# Redesigning a minibinder against cingulin

The binder covers a long, mostly helical surface on its target, cingulin from Streptococcus, where leucine, methionine and aromatic side chains lie among charged ones. The sequence used may be a single domain of the protein.

Target: MKADKSEKERQALYEKILKVDQKEDEFMTMKRQYEISLANFATDFQYLTTRMEHLLYEHPQSSAALSRDLSETQYLNRQVKNYVDVQMDELGKLSRQTRKTMEEEREKLTKERNSLPWE

Starting binder: FEEARRLVDELEEAVSEGDSGKVRKKHREGFSAMVSLFLDGDPDDFRLKLIKAVSNDDDVSFFFFL

Predicted structure:
């Protein structure tokens, strides 16, 4: 009777351990998709803002208005570069933290499973 | 990005024509489009999807609120 309940609990914990592995695989797949999407966004955005900067630099008119417009465009380009760099860094941190948490959960579940009384 | 690209193409036209008023107008329009793309951009939406995919298990969901 008690051994039967412990066997059921051991099986449930084993299935939870397998689920942790499955979630890690899913996370890594989506992380790769996010990295690709972020890189594509950054490339396209920077191309357009850099093109705008160069067009304003080539424009020979009104130096005061040109200087302001150019400064705003340069500021936006810098903010987007900083944003992308922060997102890549945060993604790396999230990845390490997620894998560490899953490793800890797997170890916890393994210890719980191993500590169950056989009878 | 289609609208922003179109506006930058129009800016290039204005620069080649030498029309200072049109250059300024088209730059303001392109700048606003780029700001909107940045503020409403795909990276934030995709990051939320990534977090939700990992937090399908209740025990894990509370670690990923930033």
């Amino acid at each position: 009777m008690k051994a039967d309940k412990s066997e059921k609990e051991r099986q449930a914990l084993y299935e939870k351990i397998l689920k942790v592995d499955q979630k890690e695989d899913e996370f890594m797949t989506m992380k790769r998709q996010y990295e690709i999407s972020l890189a594509n966004f950054a490339t396209d955005f920077q191309y357009l803002t850099t093109r705008m900067e160069h067009l304003l630099y080539e424009h020979p008119q009104s130096s005061a208005a040109l200087s302001r417009d150019l400064s705003e465009t340069q500021y936006l380009n810098r903010q987007v570069k900083n944003y992308v760099d922060v997102q890549m860094d945060e993604l790396g941190k999230l990845s390490r933290q997620t894998r560490k948490t899953m490793e800890e959960e797997r170890e916890k579940l393994t210890k719980e499973r191993n500590s169950l009384p056989w009878e | 990005f289609e609208e922003a690209r179109r506006l930058v193409d129009e800016l290039e036209e204005a620069v080649s024509e030498g029309d200072s008023g049109k250059v300024r107008k088209k730059h303001r329009e392109g700048f606003s489009a780029m700001v909107s793309l940045f503020l409403d951009g795909d990276p934030d939406d995709f990051r939320l999807k990534l977090i939700k995919a990992v937090s399908n298990d209740d025990d894990v969901s509370f670690f990923f609120f930033l």

The 66-residue binder has two helices. The first lies against target Leu48, Arg51, Met52 and Leu55, while the longer second runs from target His59 past Phe45 and Tyr83 to Phe27. All structures here are computed predictions, and all outcomes come from scoring their interfaces rather than from measurement. Each round mutates the working design, the best binder so far, and is judged against it.

## Round 1: L50V, F64R

L50V and F64R leave predicted affinity about the same and are not kept. In helix 2, Leu50 touches target Phe27, Met30, Lys31 and Tyr34, whereas the shorter valine reaches only Phe27. Loop residue 64 loses target Leu94. These contacts may matter little, or new ones, including a salt bridge from binder Arg28 to target Asp69, may compensate.

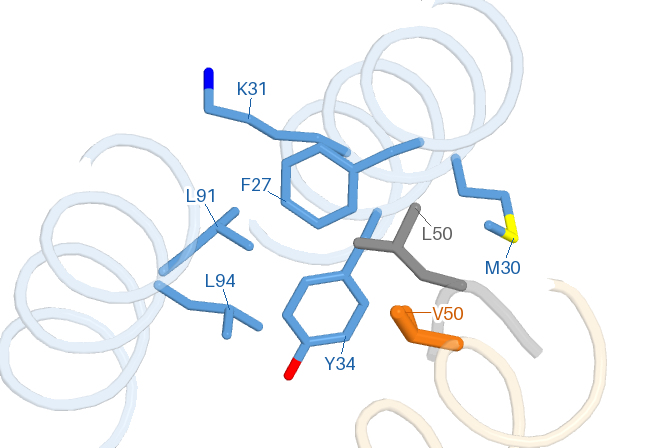
L50V beside target Phe27, Met30 and Tyr34, with the old side chain gray, the new one orange and target residues blue. Only one of the repeated predictions is pictured each time, with dashes for its possible hydrogen bonds; the text follows the consensus of the predictions, so the two can differ.

## Round 2: G41L, S61K

With G41L and S61K, predicted affinity is higher, and both enter the working design. Gly41 in helix 2 has no lasting contact, but leucine reaches the rings of target Phe41 and Tyr83. Loop position 61 stays off the interface, so the added hydrophobic packing is the likelier cause.

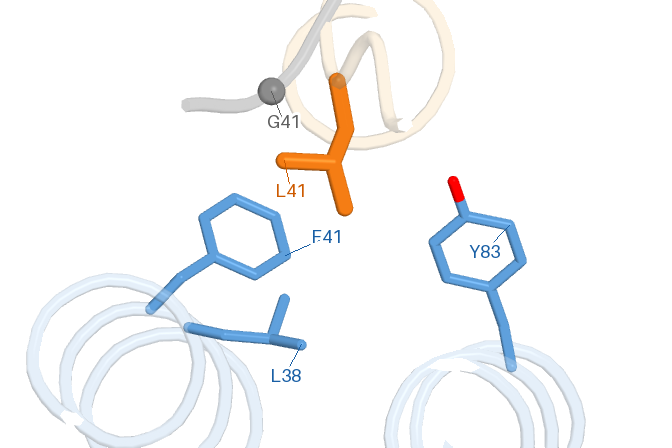
G41L with target Leu38, Phe41 and Tyr83.

## Round 3: H27F, G30A, D45I, F64H

The predicted effect of H27F, G30A, D45I and F64H is positive, and all four are retained. Binder Phe27 gives up histidine's hydrogen bond to target Thr73 but still meets Met52, Leu56 and Asp69. Ala30 rests on target Met52, which glycine only grazes. Positions 45 and 64 make no consistent contact, suggesting that the gain comes from a more nonpolar covering for that methionine.

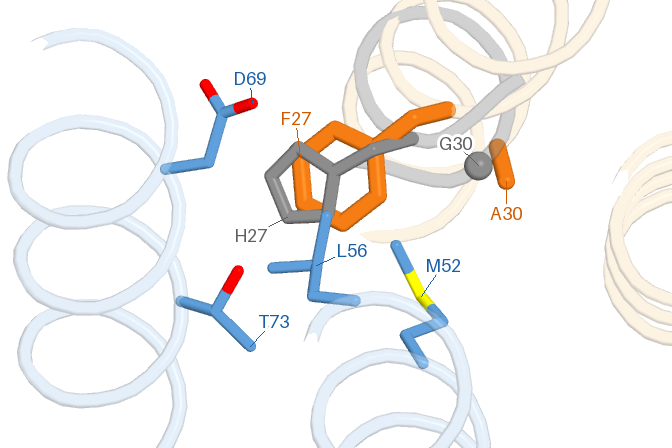
H27F and G30A near target Met52, Leu56, Asp69 and Thr73.

## Round 4: F38H, P43K

The variant carrying F38H and P43K is expected to be a weaker binder and is dropped. In helix 2, Phe38 contacts target Gln79, Val80 and Tyr83; the more polar histidine meets Leu76 and Val80 instead. Lys43 loses proline's contacts with target Tyr83 and Gln87. Both mutations remove packing from that tyrosine, so either could be responsible.

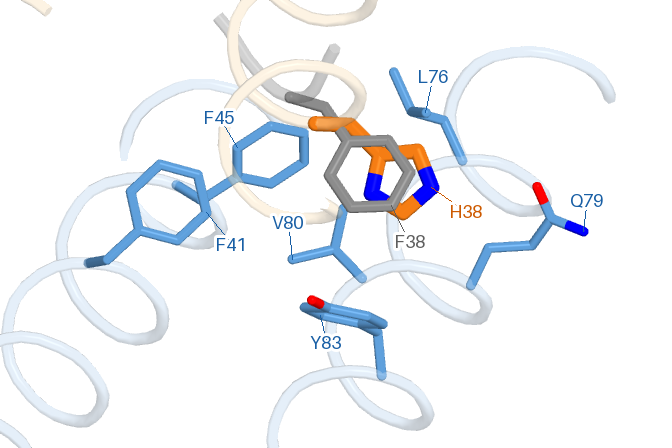
F38H among target Leu76, Gln79, Val80 and Tyr83.

## Round 5: V15A, V23A, M34S, F38M

Together, V15A, V23A, M34S and F38M are far inferior by the score and are discarded. In the working design, both valines touch target His59, Met34 covers target Phe45 and Leu48, and Phe38 lies against target Val80 and Tyr83. The variant cannot be placed reliably, perhaps because so much hydrophobic surface is trimmed at once.

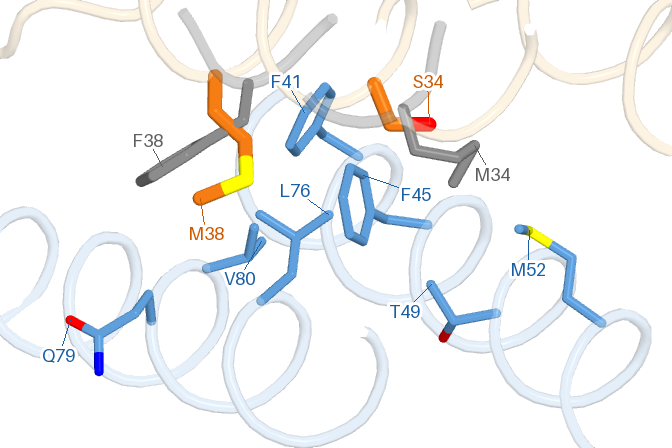
F38M and M34S, overlaid on the earlier pose, near target Phe45, Met52 and Val80.

## Round 6: F1Y, V8T, L11V, D19E

Predicted affinity is much lower with F1Y, V8T, L11V and D19E, so the working design stands. Binder Phe1, Val8 and Leu11 normally cover a largely nonpolar strip from target Phe41 to Leu55, while Asp19 only brushes target His59. Adding two hydroxyls and shortening a leucine may spoil that fit, although the variant's placement is too uncertain to tell.

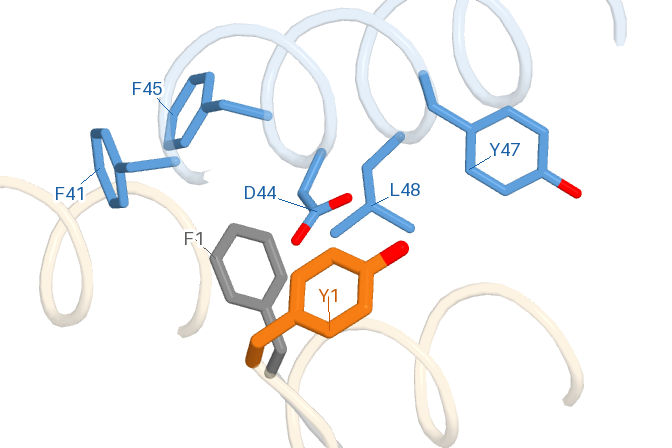
F1Y beside target Phe41, Asp44, Phe45 and Leu48.

## Round 7: R24A, F63Q, L66F

R24A, F63Q and L66F have a neutral predicted effect and are set aside. Ala24 loses arginine's salt bridge to target Asp69, but also its repulsive proximity to Arg68. In the binder's tail, Gln63 releases target Thr98 and Met102 while Phe66 finds target Leu94. The gains and losses plausibly cancel.

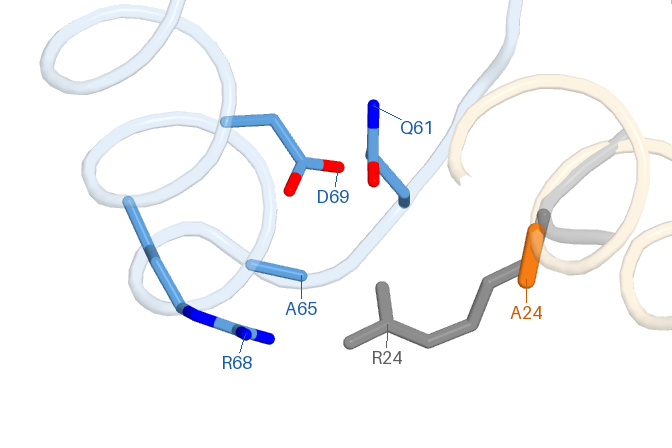
R24A near target Arg68 and Asp69.

## Round 8: L11F, M34S

L11F with M34S has a negative predicted effect, and neither is kept. Phe11 adds target Leu56 to the existing Leu55 contact, but Ser34 retains only target Phe45, losing Leu48. A small polar side chain probably suits this oily patch poorly, though the bulkier Phe11 could also contribute.

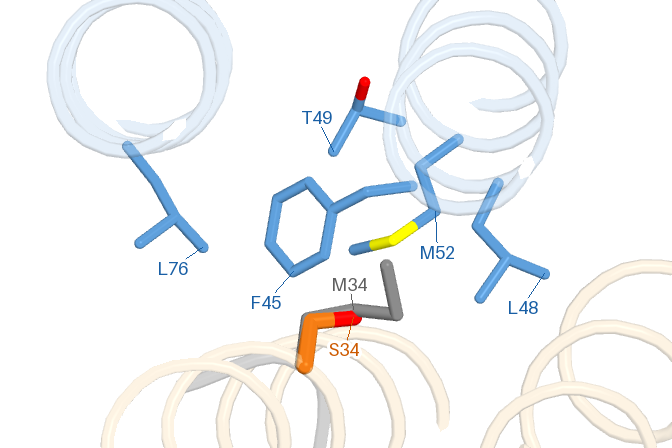
M34S facing target Phe45, Leu48 and Met52.

## Round 9: F1M, F31V, D44K

F1M, F31V and D44K give a variant that is superior by the score and becomes the working design. Met1 keeps target Phe41, Asp44 and Leu48 but loses Phe45; Val31 keeps target Glu72 but loses Leu76. Binder position 44 has no stable partner either way. Although binder Phe27 gains target Thr73, the contacts do not readily explain the improvement.

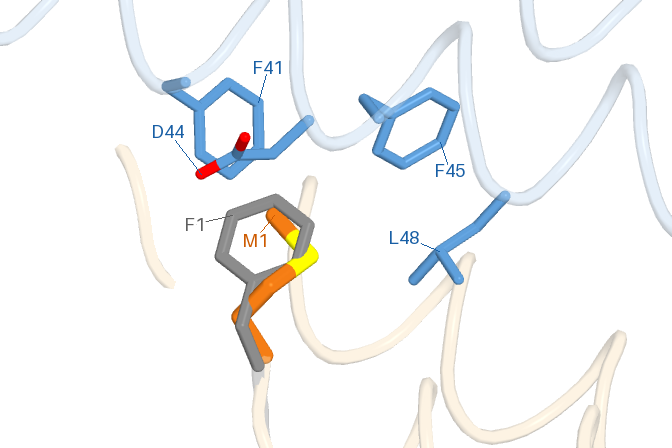
F1M with target Phe41, Asp44, Phe45 and Leu48.

## Round 10: V8H, D9G, F63N, L66M

A much weaker binder is expected from V8H, D9G, F63N and L66M, which are rejected. No dependable complex emerges. The original tail residues lack regular contacts, so suspicion falls on helix 1, where Val8 nestles among target Leu48, Arg51 and Met52, and Asp9 pairs with that arginine. Histidine is larger and more polar than valine, while glycine removes the charge and tends to destabilize helices.

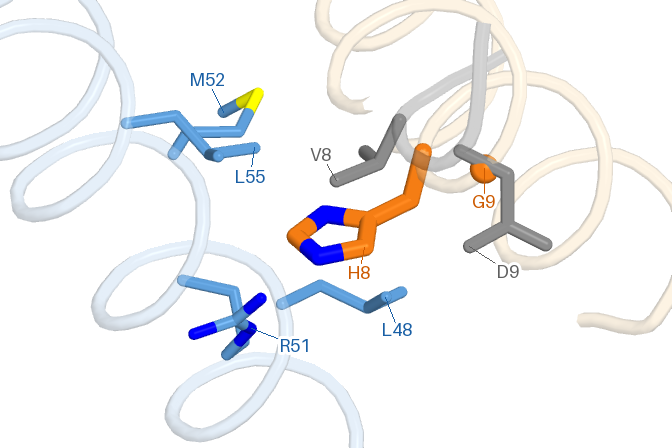
V8H and D9G near target Leu48, Arg51 and Met52.

## Round 11: V8K, F27L, R47Q, F63P

The predicted effect of V8K, F27L, R47Q and F63P is strongly negative, and none is retained. Of the original residues, only binder Val8 and Phe27 consistently engage the target, both touching its Met52. The new binding geometry is uncertain, but placing lysine near target Arg51 and removing the aromatic ring could both be costly.

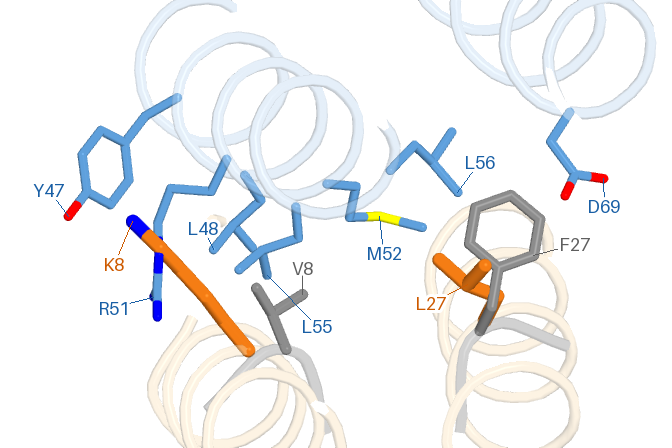
F27L and V8K, overlaid on the earlier pose, with target Arg51, Met52 and Leu56.

## Round 12: V8A, S20A, L37K

V8A, S20A and L37K lower predicted affinity sharply and are abandoned. Ala8 keeps target Arg51 but loses Leu48 and Met52, and position 20 loses a marginal contact with target His59. The binder shifts, its Met1 and Arg5 also leaving target Leu48. Lys37 gains a salt bridge to target Asp44, apparently too little to offset the lost packing.

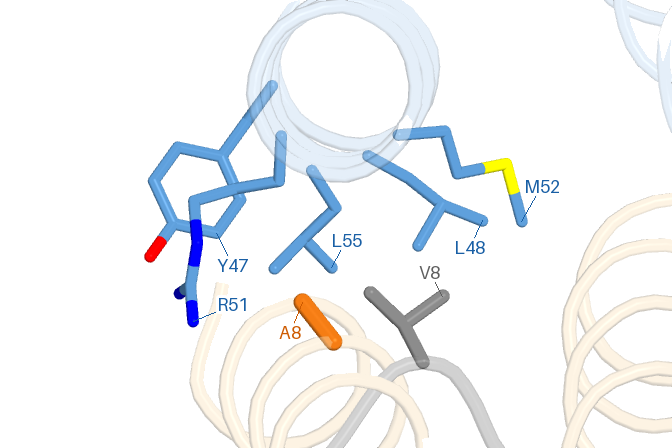
V8A beside target Leu48, Arg51 and Met52.

## Round 13: V8I, E12D, F63Q

Predicted affinity is essentially unchanged by V8I, E12D and F63Q, so the working design remains. Ile8 preserves valine's contacts, and Asp12 keeps the salt bridge to target Arg51 and the packing on Leu55, though it sits near the like-charged Glu58. Position 63 stays unengaged. Helix 1 seems to tolerate mutations that conserve its chemistry.

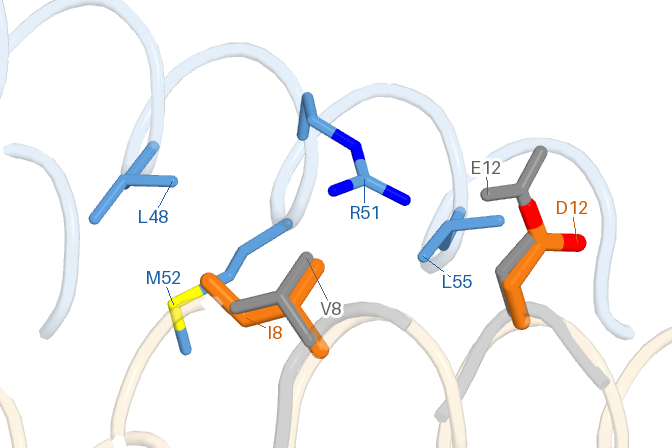
V8I and E12D with target Leu48, Arg51, Met52 and Leu55.

## Round 14: R24Y, F38L, D57P

By the score, R24Y, F38L and D57P roughly tie with the working design and are not adopted. Tyr24 forfeits the salt bridge to target Asp69, and position 57 still only skims target Lys23. Leu38 keeps target Val80 and exchanges Gln79 and Tyr83 for Phe45, suggesting that an aromatic ring is not essential here.

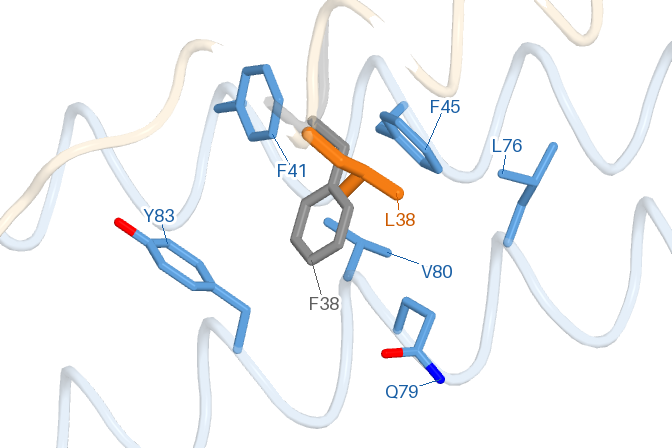
F38L among target Phe45, Gln79, Val80 and Tyr83.

## Round 15: E12F, K44A, D57S

With E12F, K44A and D57S, the variant is expected to be a far weaker binder and is discarded. Phe12 still lies on target Leu55 but cannot replace glutamate's salt bridge to Arg51, and binder Met1 loses target Leu48. Binder positions 44 and 57 have little or no contact, making the lost charge pair the likeliest explanation.

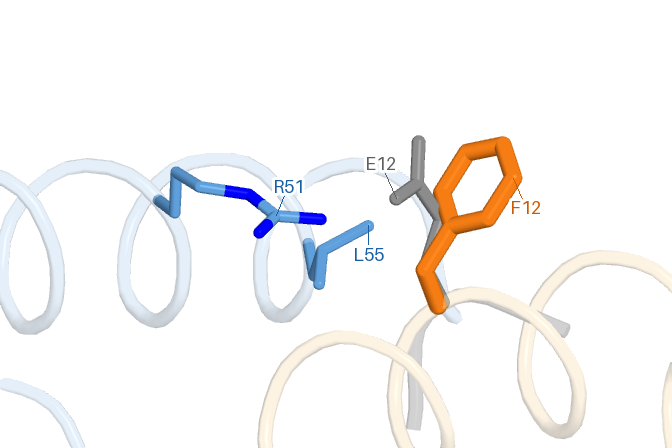
E12F next to target Arg51 and Leu55.

## Round 16: F27Y, L41F, K52A, L66Q

F27Y, L41F, K52A and L66Q make little difference to predicted affinity and are not carried forward. Tyr27 hydrogen-bonds to target Glu72, Thr73 and the Asp69 backbone, and binder Phe41 adds target Leu38. Binder positions 52 and 66 remain free. The new hydrogen bonds may merely repay the cost of taking polar groups out of water.

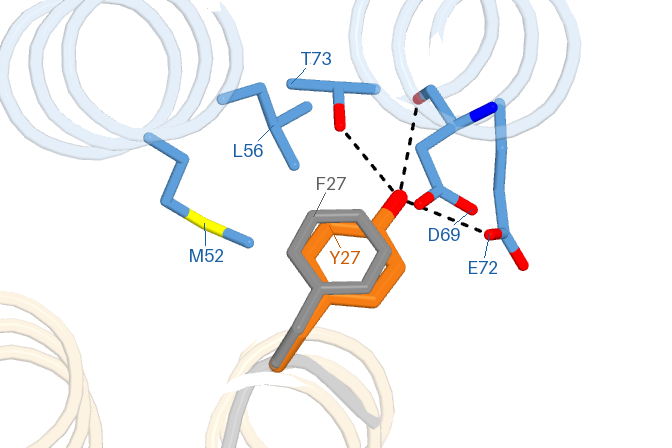
F27Y near target Asp69, Glu72 and Thr73.

## Round 17: R5A, V8R, R47L

R5A, V8R and R47L prove greatly inferior by the score and are dropped. Binder Arg5 and Val8 ordinarily rest on target Leu48, while Arg47 has no regular partner. The variant yields no trustworthy pose, but a long, positive side chain at position 8 would plausibly crowd the site and repel target Arg51.

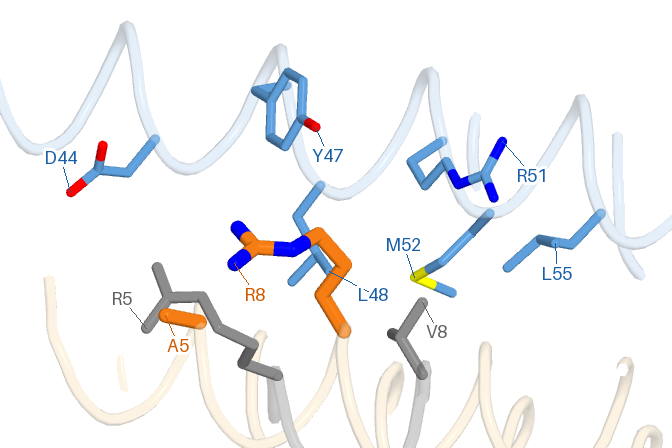
V8R and R5A beside target Asp44, Leu48 and Arg51.

## Round 18: L37A, D40E, K52M

Predicted affinity is higher with L37A, D40E and K52M, and all three are kept. Unlike the unengaged lysine, binder Met52 reaches the hydrophobic target residues Phe27 and Leu94. Ala37 still touches target Phe41, and position 40 stays off the interface. The methionine is a plausible source of the gain, though binder Arg5 also acquires a salt bridge to target Asp44.

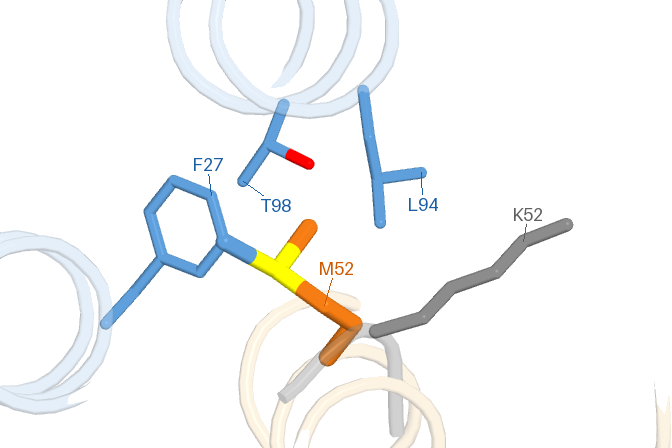
K52M with target Phe27, Leu94 and Thr98.

## The resulting design

The best design overall comes from round 18: MEEARRLVDELEEAVSEGDSGKVRKKFREAVSAMVSAFLELDPKIFRLKLIMAVSNDDDVKFFHFL

It combines F1M, H27F, G30A, F31V, L37A, D40E, G41L, D44K, D45I, K52M, S61K and F64H. Its predicted affinity is far higher than the starting binder's, and its interface is modelled with confidence.

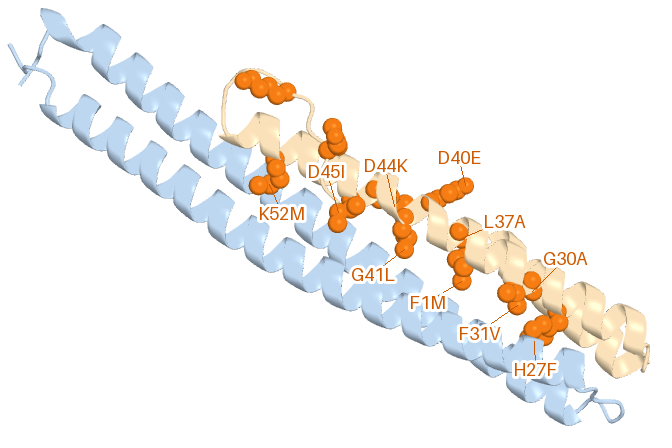
The final complex, with the target pale blue, the binder pale orange and side chains that differ from the start as orange spheres.

## What this target wants from a binder

Because every round combines mutations, preferences at single positions are inferences. On helix 1, the predictions favor valine or isoleucine at position 8, against target Leu48 and Met52, with acidic residues at 12 and perhaps 9 to pair with target Arg51.

On helix 2, they favor an aromatic ring at 27 against target Met52 and Leu56, methionine at 34 over target Phe45 and Leu48, and phenylalanine or leucine at 38 beside target Val80. Hydrophobic side chains at 41 and 52 extend the interface to target Phe41 and Phe27, respectively. Binder Arg24 and the tail appear less important.

The predictions disfavor tiny, polar or charged residues at position 8, serine at 34, loss of the acid at 12, and polar replacements for the packing around target Tyr83. Extra contacts alone do not reliably raise predicted affinity.